# Mutating a minibinder against adenine phosphoribosyltransferase

The target is adenine phosphoribosyltransferase.

Target sequence: MDLRQLIRDIPDYPKEGILFFDITPLLGDPDGFRRAIDLLAERFADSGATKIVAAEARGFIFGAALAYKMGLGFVPVRKPGKLPYKTVSVSYDLEYGSDTLCMHEDALLRDEKVLVIDDLLATGGTLSGVIDLVEHFGADIVGIGVVIELEFLNGKEQLRSYGCESILQIA

Starting binder sequence: GIEELVEEFIDNLREALKFEGGIVLANLPVASSDFAEVEDAALRIHDAFKDYVAEISVKIQPGSDDADDDDGNTIYDIIVVIR

Predicted complex (target, then binder):
């Protein structure tokens, strides 16, 4: 199965210079969606992880499905103000601008083994911020996985020695 | 000028983002003799969306079609990824 054919490219929408990658055909195809999840599970089968950490919003889709498939716990990462109760946060600089991500202060144990899962690796800013959050707990990132990598942005360079597994690469 | 181009670009990105399940990859070519003006544009784009989207990434690259325009300005591509 060629999963790339389940990503719909909509060029010049609504205007020239804007390309929309629509992932809903992948999500709506039961064989394609299952295959994407199964490929991630195969990549991390021997990781020893106990939890998946994933950022809102589409990271939740793939992260939760993978957590169910692998029998792991699921920990959401959200923007400020989206998680009630006590949180830890990191603020990180991007090439242009800055951003903040939050996680519950009791979400991870020290030395806990986690996978970080998202739908997309672009510049690596979000995943680098999630790395900082997980490292705050002293937890051990045993893998980083995404469905789609935009290779021309070289986002892997921001992920330090952890690297990233990707199912689809767009050059 | 560049401020009007940026405002129209932001409006077009808002229209694209009405649809769920998308990753938006966009390019705004701009011409300027002042790189700080291009950086300010990139920051303005980032700040317009950072609280409303899961991720916005902005990068400035040299323009791929023409390094300078007829007015002596340098062409830049502002590359934006939103999800």
């Amino acid at each position: 199965m060629d999963l790339r054919q389940l990503i719909r490219d909509i060029p010049d929408y609504p205007k020239e210079g804007i390309l929309f990658f629509d992932i809903t055909p992948l999500l709506g195809d039961p064989d394609g969606f299952r295959r994407a999840i199964d490929l991630l599970a195969e990549r991390f089968a021997d990781s020893g992880a106990t939890k998946i950490v994933a950022a809102e919003a589409r990271g939740f889709i793939f992260g939760a499905a993978l957590a169910y498939k692998m029998g792991l716990g699921f920990v959401p990462v959200r923007k400020p103000g989206k998680l009630p109760y006590k949180t830890v946060s990191v603020s990180y600089d991007l090439e242009y601008g800055s951003d903040t991500l939050c996680m519950h202060e009791d979400a991870l144990l020290r030395d806990e083994k986690v996978l970080v899962i998202d739908d997309l690796l672009a510049t690596g800013g979000t995943l680098s911020g999630v790395i900082d959050l997980v490292e705050h707990f002293g937890a051990d990132i045993v893998g980083i996985g995404v469905v789609i990598e935009l290779e021309f942005l070289n986002g892997k360079e921001q992920l330090r020695s952890y690297g990233c597994e990707s199912i689809l690469q767009i050059a | 000028g560049i401020e009007e181009l940026v405002e129209e670009f932001i409006d077009n990105l808002r229209e694209a983002l009405k649809f769920e399940g998308g990753i938006v990859l966009a390019n705004l070519p701009v011409a300027s003799s002042d790189f700080a003006e291009v950086e300010d544009a990139a920051l303005r784009i980032h700040d317009a969306f950072k609280d409303y989207v899961a991720e916005i990434s902005v990068k400035i690259q040299p323009g791929s079609d023409d390094a300078d325009d007829d007015d002596g300005n340098t062409i830049y591509d502002i590359i934006v990824v939103i999800r």

Nothing here rests on measurement, as every structure and every outcome is computed.

## Step 1: p.Ala26Phe and p.His46Asp

The mutations evaluated are p.Ala26Phe and p.His46Asp, and the result is a looser predicted binder than the running best, here the starting design. Binder Phe26 rests against target Ile18, as alanine does. In the binder's second helix, His46 lies against target Leu94, Gly97 and Ser98, whereas Asp46 meets Tyr96 and Gly97. The shorter, charged side chain may cover this surface less well, but either mutation could be responsible.

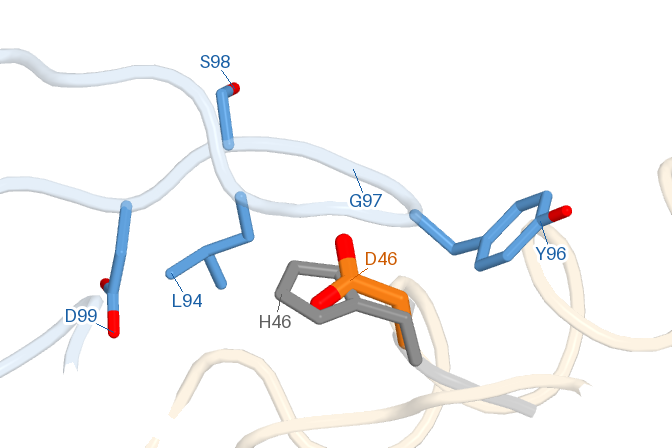
The p.His46Asp site (old side chain gray, new orange), with target Leu94, Tyr96, Gly97 and Ser98 in blue. Dashes in these pictures mark polar contacts in a single prediction; only those that persist from model to model count as bonds in the text.

## Step 2: p.Glu15Asp, p.Ala16Arg and p.Leu25Ser

Given p.Glu15Asp, p.Ala16Arg and p.Leu25Ser, the variant is expected to fall far short of the running best. It cannot be placed reliably on the target. Beforehand, binder Glu15 touches target Pro14, with binder Ala16 nearby. Leu25, in the binder's first strand, pairs its backbone with target Leu19 and nestles against Phe21 and Phe152. Serine plausibly leaves that hydrophobic patch uncovered, while arginine may crowd the interface.

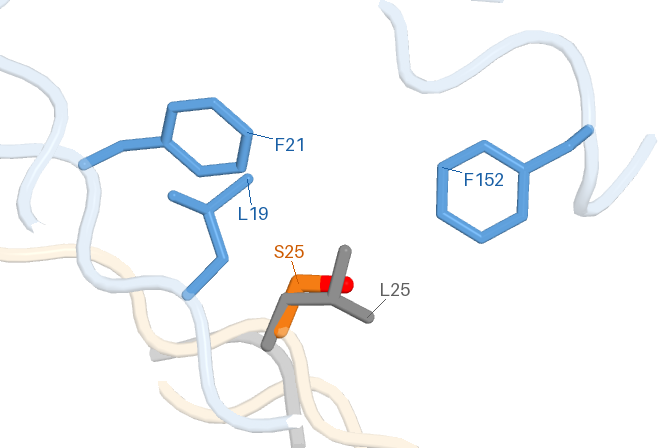
The p.Leu25Ser site with target Leu19, Phe21 and Phe152.

## Step 3: p.Leu25Met, p.Glu39Asp and p.Arg83Glu

With p.Leu25Met, p.Glu39Asp and p.Arg83Glu, predicted binding comes out weaker than for the running best. Binder Met25 keeps the backbone bond to target Leu19 but loses the packing against it, and binder Asp39 adds a hydrogen bond to target Tyr96. At the binder's C-terminus, Arg83 forms salt bridges with target Asp118 and Asp119. Glutamate pairs with target Arg58 instead but stays close to both aspartates, so repulsion may contribute.

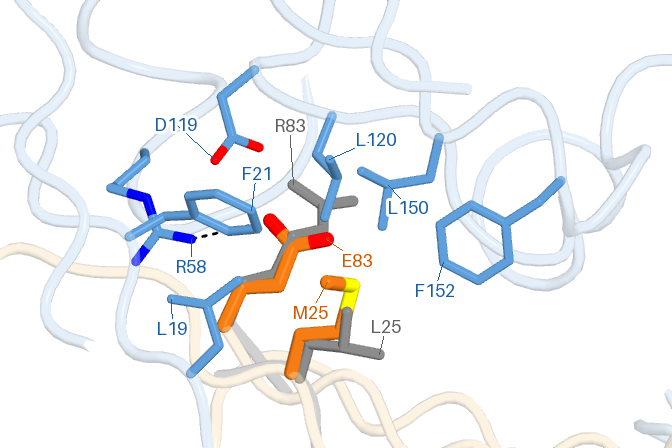
The p.Leu25Met and p.Arg83Glu sites with target Leu19, Phe21, Arg58 and Asp119.

## Step 4: p.Asn12Phe, p.Ile23Met and p.Ala26Asn

If p.Asn12Phe, p.Ile23Met and p.Ala26Asn are made, the design is predicted to bind far worse. No dependable complex emerges. In the running best, binder Asn12 touches target Pro14 and Lys15, and binder Ala26 touches target Ile18. Binder Ile23 pairs backbones with target Phe21 and fits against it and Leu120. Losing a branched, strand-favoring residue could loosen this pairing, although its share is not isolated.

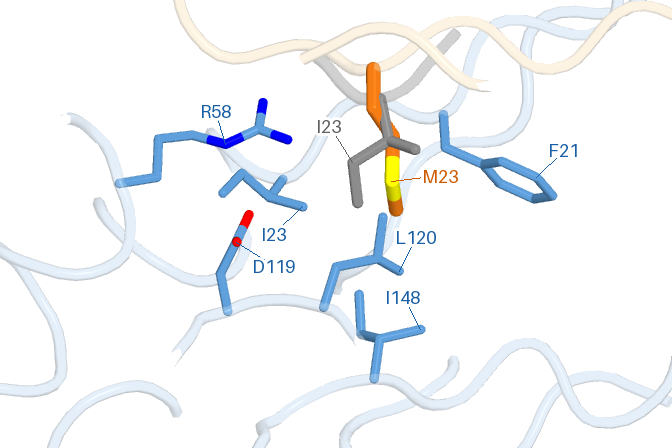
The p.Ile23Met site with target Phe21, Arg58 and Leu120.

## Step 5: p.Ala54Phe and p.Arg83Gln

The pair under evaluation is p.Ala54Phe and p.Arg83Gln, and the modelled binder is about as tight as the running best, which is retained. Ala54, in the binder's second strand, hardly reaches the target, whereas Phe54 contacts target Ala55, Glu56, Lys79, Leu101 and Thr126. Binder Gln83 trades the salt bridges for a hydrogen bond to target Asp119. Added packing may offset the lost charge pairing.

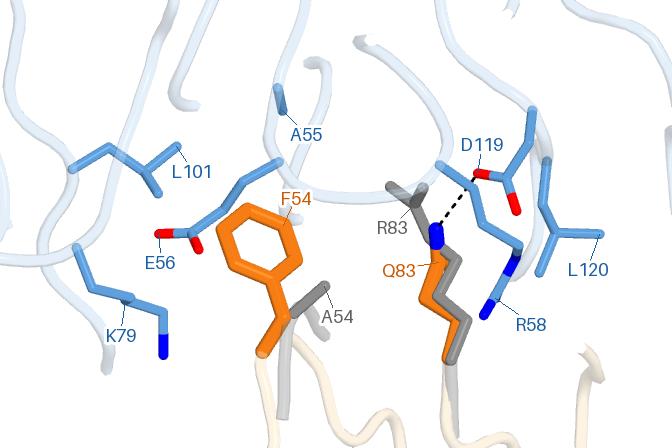
The p.Ala54Phe and p.Arg83Gln sites with target Ala55, Lys79, Leu101 and Asp119.

## Step 6: p.Glu39Asp, p.Leu43Val and p.Arg83Lys

Given p.Glu39Asp, p.Leu43Val and p.Arg83Lys, the variant is expected to roughly equal the running best, and it is not kept. Binder Asp39 and Val43 still lie against target Tyr96. Binder Lys83 retains the salt bridge to target Asp118, though not Asp119, and bonds to the Leu120 backbone. Each mutation preserves chemical character, which probably explains the tolerance.

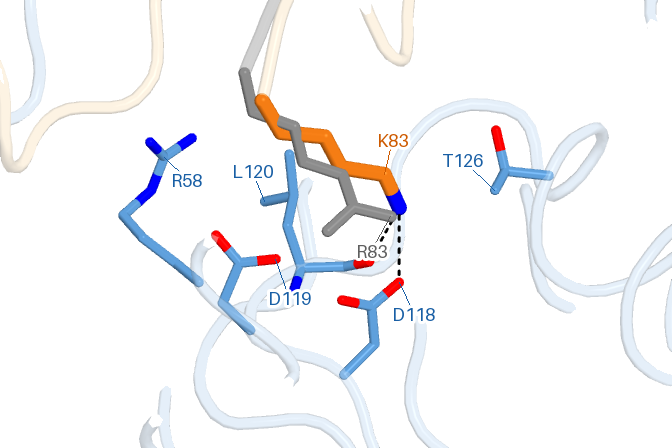
The p.Arg83Lys site with target Asp118, Asp119 and Leu120.

## Step 7: p.Ile23Pro and p.Val58Glu

With p.Ile23Pro and p.Val58Glu, computed binding is far weaker than for the running best. The variant's position is uncertain. Proline lacks an amide hydrogen and fits strands poorly, so it probably disrupts the pairing of binder residue 23 with target Phe21. Binder Val58 only grazes target Glu95 and Tyr96, but glutamate there might add repulsion.

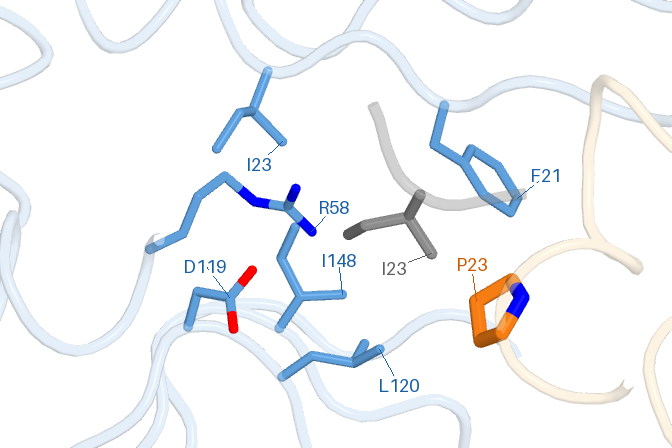
The p.Ile23Pro variant laid onto the earlier design's pose, with target Phe21, Arg58 and Leu120.

## Step 8: p.Ala16Pro, p.Ile23Val and p.Arg83Trp

If p.Ala16Pro, p.Ile23Val and p.Arg83Trp are introduced, binding is expected to be much worse. Binder Val23 still pairs with target Phe21 but no longer reaches Leu120. Binder Trp83 leans on target Arg58, Leu120 and Ala122, without the salt bridges. Binder Pro16 touches target Tyr13 and Pro14, yet may distort the binder's first helix, where Glu15 loses its contact. Any of these could contribute.

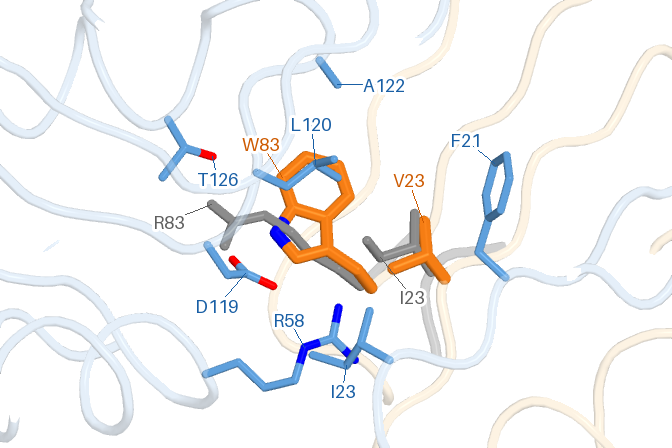
The p.Ile23Val and p.Arg83Trp sites with target Phe21, Arg58, Leu120 and Ala122.

## Step 9: p.Gly22Gln, p.Ile23Asp and p.Glu39Leu

This step evaluates p.Gly22Gln, p.Ile23Asp and p.Glu39Leu, and yields a far looser predicted binder than the running best. No trustworthy pose is found. Originally, the backbone of binder Gly22 bonds to target Arg58, and binder Glu39 touches target Tyr96. Binder Asp23 is a likely liability, since it would bring negative charge into a hydrophobic site near target Asp119.

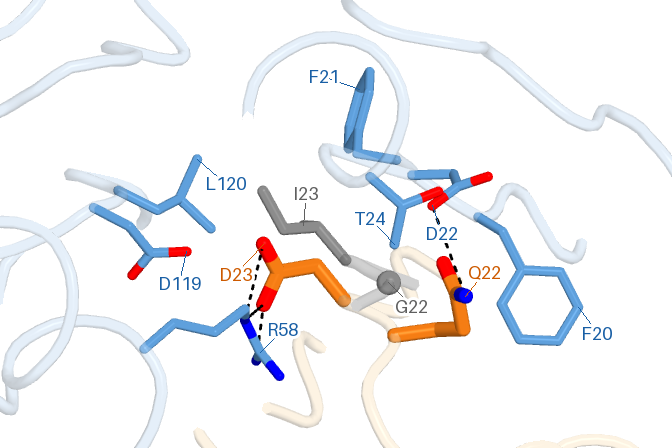
The p.Ile23Asp and p.Gly22Gln sites with target Phe21, Arg58, Asp119 and Leu120.

## Step 10: p.Val24Leu, p.Ala54His and p.Ile60His

Given p.Val24Leu, p.Ala54His and p.Ile60His, the variant is expected to roughly match the running best, without replacing it. Binder Leu24 keeps valine's contact with target Phe20 and adds Ile18. Binder His54 remains marginal, and His60 gives up isoleucine's contact with target Tyr96. Small gains and losses may cancel.

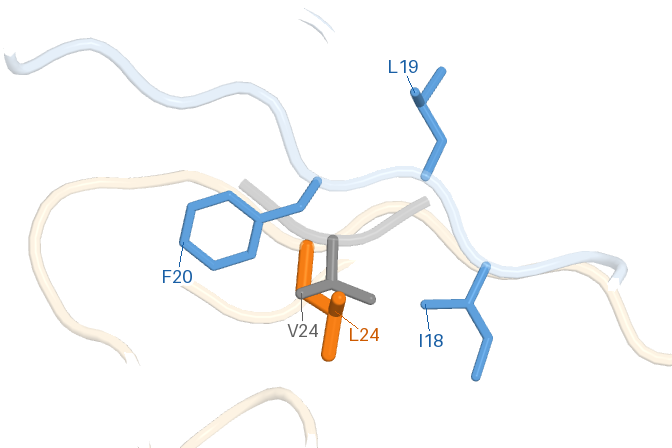
The p.Val24Leu site with target Ile18, Leu19 and Phe20.

## Step 11: p.Glu15Leu, p.Val58Trp and p.Lys59Arg

With p.Glu15Leu, p.Val58Trp and p.Lys59Arg, modelled binding comes out about equal to the running best, which stands. Binder Leu15 touches target Pro14, as glutamate does. Of the two previously peripheral binder positions, Trp58 bonds to target Glu95 and meets Tyr96, while Arg59 finds no lasting partner. The added contacts bring no evident benefit.

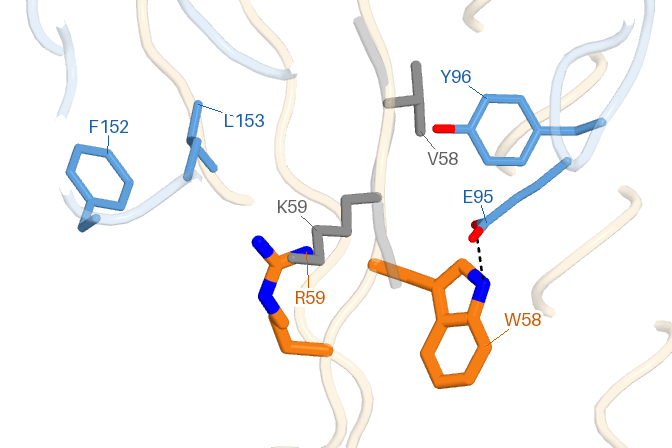
The p.Val58Trp and p.Lys59Arg sites with target Glu95, Tyr96 and Leu153, the old binder laid onto the new pose.

## Step 12: p.Gly22Ala and p.Glu55Lys

If p.Gly22Ala and p.Glu55Lys are made, the design is predicted to bind worse. Binder Ala22 touches target Phe20, but its loop loses backbone bonds to target Arg58 and Ile23. Binder Lys55 exchanges a hydrogen bond to target Thr126 for salt bridges with Asp118 and Asp119. These may not repay the cost of stripping water from lysine, or the altered loop may be responsible.

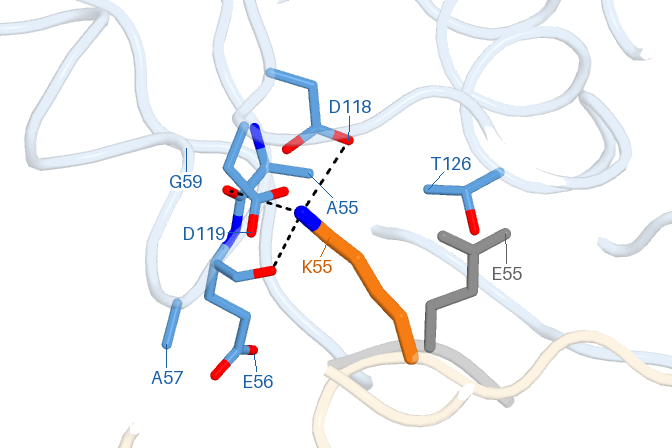
The p.Glu55Lys site with target Asp118, Asp119 and Thr126.

## Step 13: p.Ile23Asn and p.Glu55Ser

Under evaluation are p.Ile23Asn and p.Glu55Ser, and the computed binder is far looser than the running best. Binder Asn23 keeps the backbone pairing and bonds to target Asp119, but its packing against target Phe21 disappears. Binder Ser55 touches target Thr123 instead of bonding to Thr126. This suggests that position 23 needs hydrophobic contact as well as pairing, though serine may share the blame.

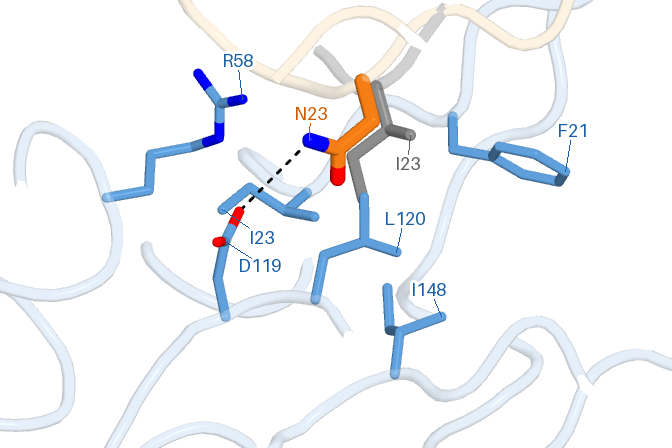
The p.Ile23Asn site with target Phe21, Asp119 and Leu120.

## Step 14: p.Leu13Phe and p.Leu43Tyr

Given p.Leu13Phe and p.Leu43Tyr, expected binding falls far below that of the running best. Binder Phe13 makes fuller contact with target Ile18, and binder Tyr43 adds target Gly97 to the existing Tyr96 contact. The contacts do not explain the loss, though larger rings might disturb the packing of the binder's own helices.

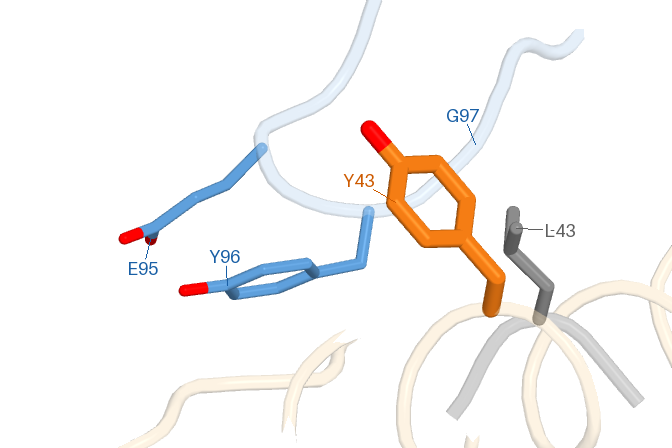
The p.Leu43Tyr site with target Glu95, Tyr96 and Gly97.

## Step 15: p.Gly22Tyr and p.Ser57Tyr

With p.Gly22Tyr and p.Ser57Tyr, predicted binding comes out stronger, and this variant becomes the running best. Binder Tyr22 gives up glycine's bond to target Arg58 and lies against target Phe20 and Asp22. Nearby, binder Ala16 settles onto target Pro14, Ile18 and Phe20. Binder Tyr57 exchanges serine's bond to target Thr123 for contact with Leu153. Broader nonpolar contact plausibly outweighs the lost hydrogen bonds, but neither tyrosine is tested alone.

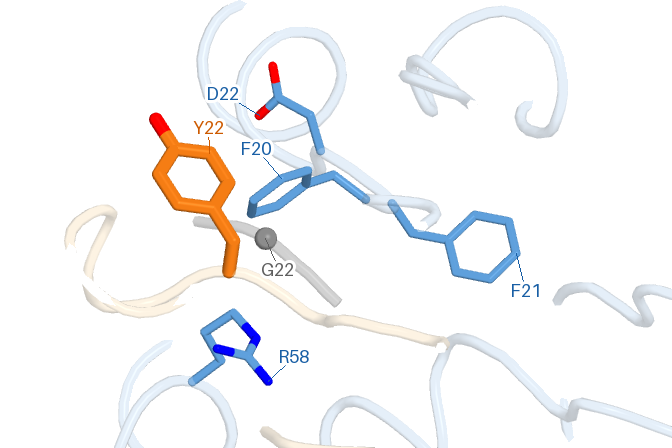
The p.Gly22Tyr site with target Phe20, Asp22 and Arg58.

## Step 16: p.Phe19Ile, p.Ala54Phe and p.Tyr57Glu

If p.Phe19Ile, p.Ala54Phe and p.Tyr57Glu are added, the design is expected to bind about equally well, so the running best stays. Binder Ile19 preserves contact with target Tyr13 and Phe20, and binder Phe54 again reaches target Ala55, Glu56, Lys79 and Leu101. Binder Glu57 leaves target Leu153 to bond with Thr123 and Thr126. These gains may be offset by the smaller residue 19, or by lost backbone bonds from binder Lys50 and Tyr52 to target Lys79.

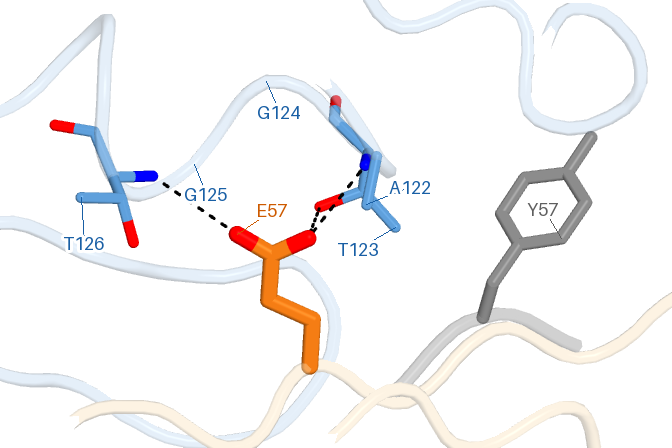
The p.Tyr57Glu site with target Ala122 through Thr126, the old binder laid onto the new pose.

## Step 17: p.Ala54Phe, p.Tyr57Glu and p.Arg83Gln

The combination evaluated is p.Ala54Phe, p.Tyr57Glu and p.Arg83Gln, and it gives a tighter predicted binder, which becomes the running best. Binder Phe54 contacts the same patch, plus target Thr126. Binder Glu57 bonds to the backbones and side chains of target Thr123 and Thr126, whose amides and hydroxyls suit a carboxylate. Binder Gln83 loses the salt bridges but stays against target Leu120, bonds to Thr126 and removes a positive charge beside target Arg58.

The benefit appears to depend on context, since Phe54 with Gln83 changes little in step 5. Relative to step 16, this binder both keeps Phe19 and gains Gln83, so neither difference is isolated.

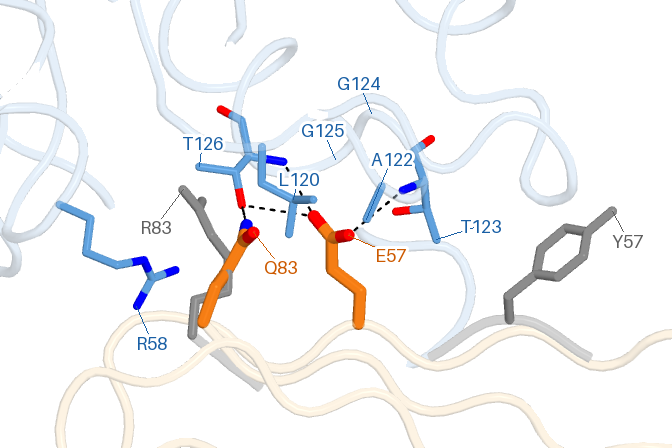
The p.Tyr57Glu and p.Arg83Gln sites with target Arg58, Leu120, Thr123 and Thr126, the old binder laid onto the new pose.

## Step 18: p.Phe19Ile and p.Asn27Pro

Given p.Phe19Ile and p.Asn27Pro, the variant is expected to bind far less well than the running best. Binder Ile19 keeps target Tyr13 but loses Phe20, and binder Pro27 loses asparagine's backbone bond to target Gly17. Binder Leu13 and Ala16 also part from target Ile18. Proline probably frays the strand pairing, although isoleucine may carry a cost masked in step 16.

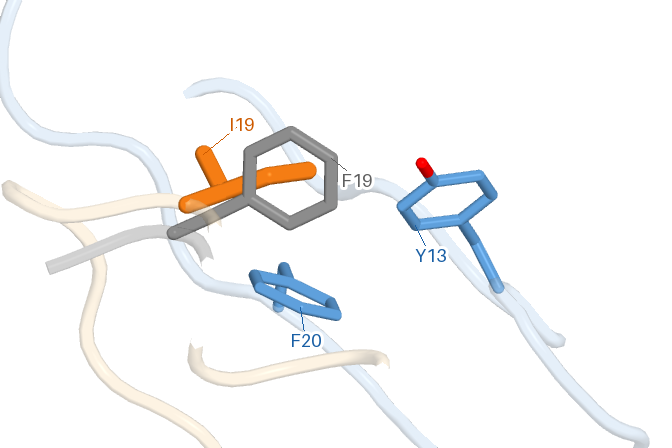
The p.Phe19Ile site with target Tyr13 and Phe20.

## The final design and the target's preferences

The overall best is the design from step 17, predicted to bind far better than the start. It differs from the start by p.Gly22Tyr, p.Ala54Phe, p.Ser57Glu and p.Arg83Gln.

Final sequence: GIEELVEEFIDNLREALKFEGYIVLANLPVASSDFAEVEDAALRIHDAFKDYVFEIEVKIQPGSDDADDDDGNTIYDIIVVIQ

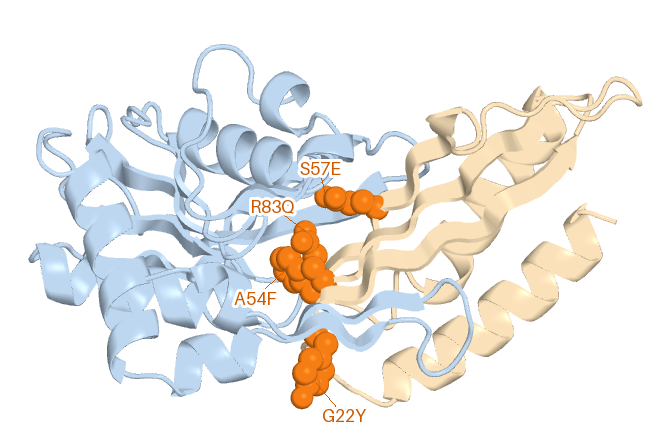
The final complex, with the target pale blue, the binder pale orange and side chains that differ from the start as orange spheres.

The predictions favor a binder strand whose residues 23, 25 and 27 pair with target Phe21, Leu19 and Gly17. Binder Ile23 and Leu25 supply hydrophobic contact with target Phe21, Leu120 and Phe152. Every variant replacing binder Ile23 fares far worse, although each carries other mutations too. Beside this strand, the favored binder has a small Ala16 and aromatic Phe19 and Tyr22 around target Phe20, while its second helix meets target Tyr96 through Glu39, Ala42, Leu43 and His46.

Elsewhere, the predictions favor a combination of binder Phe54 against target Lys79 and Leu101, binder Glu57 bonded to target Thr123 and Thr126, and neutral, polar Gln83 amid the target's mixed charges. With the caution that mutations come in groups, they argue against proline in the pairing strand, polar residues at binder positions 23 and 25, an acid at 83, and aromatic rings at 13 and 43 together.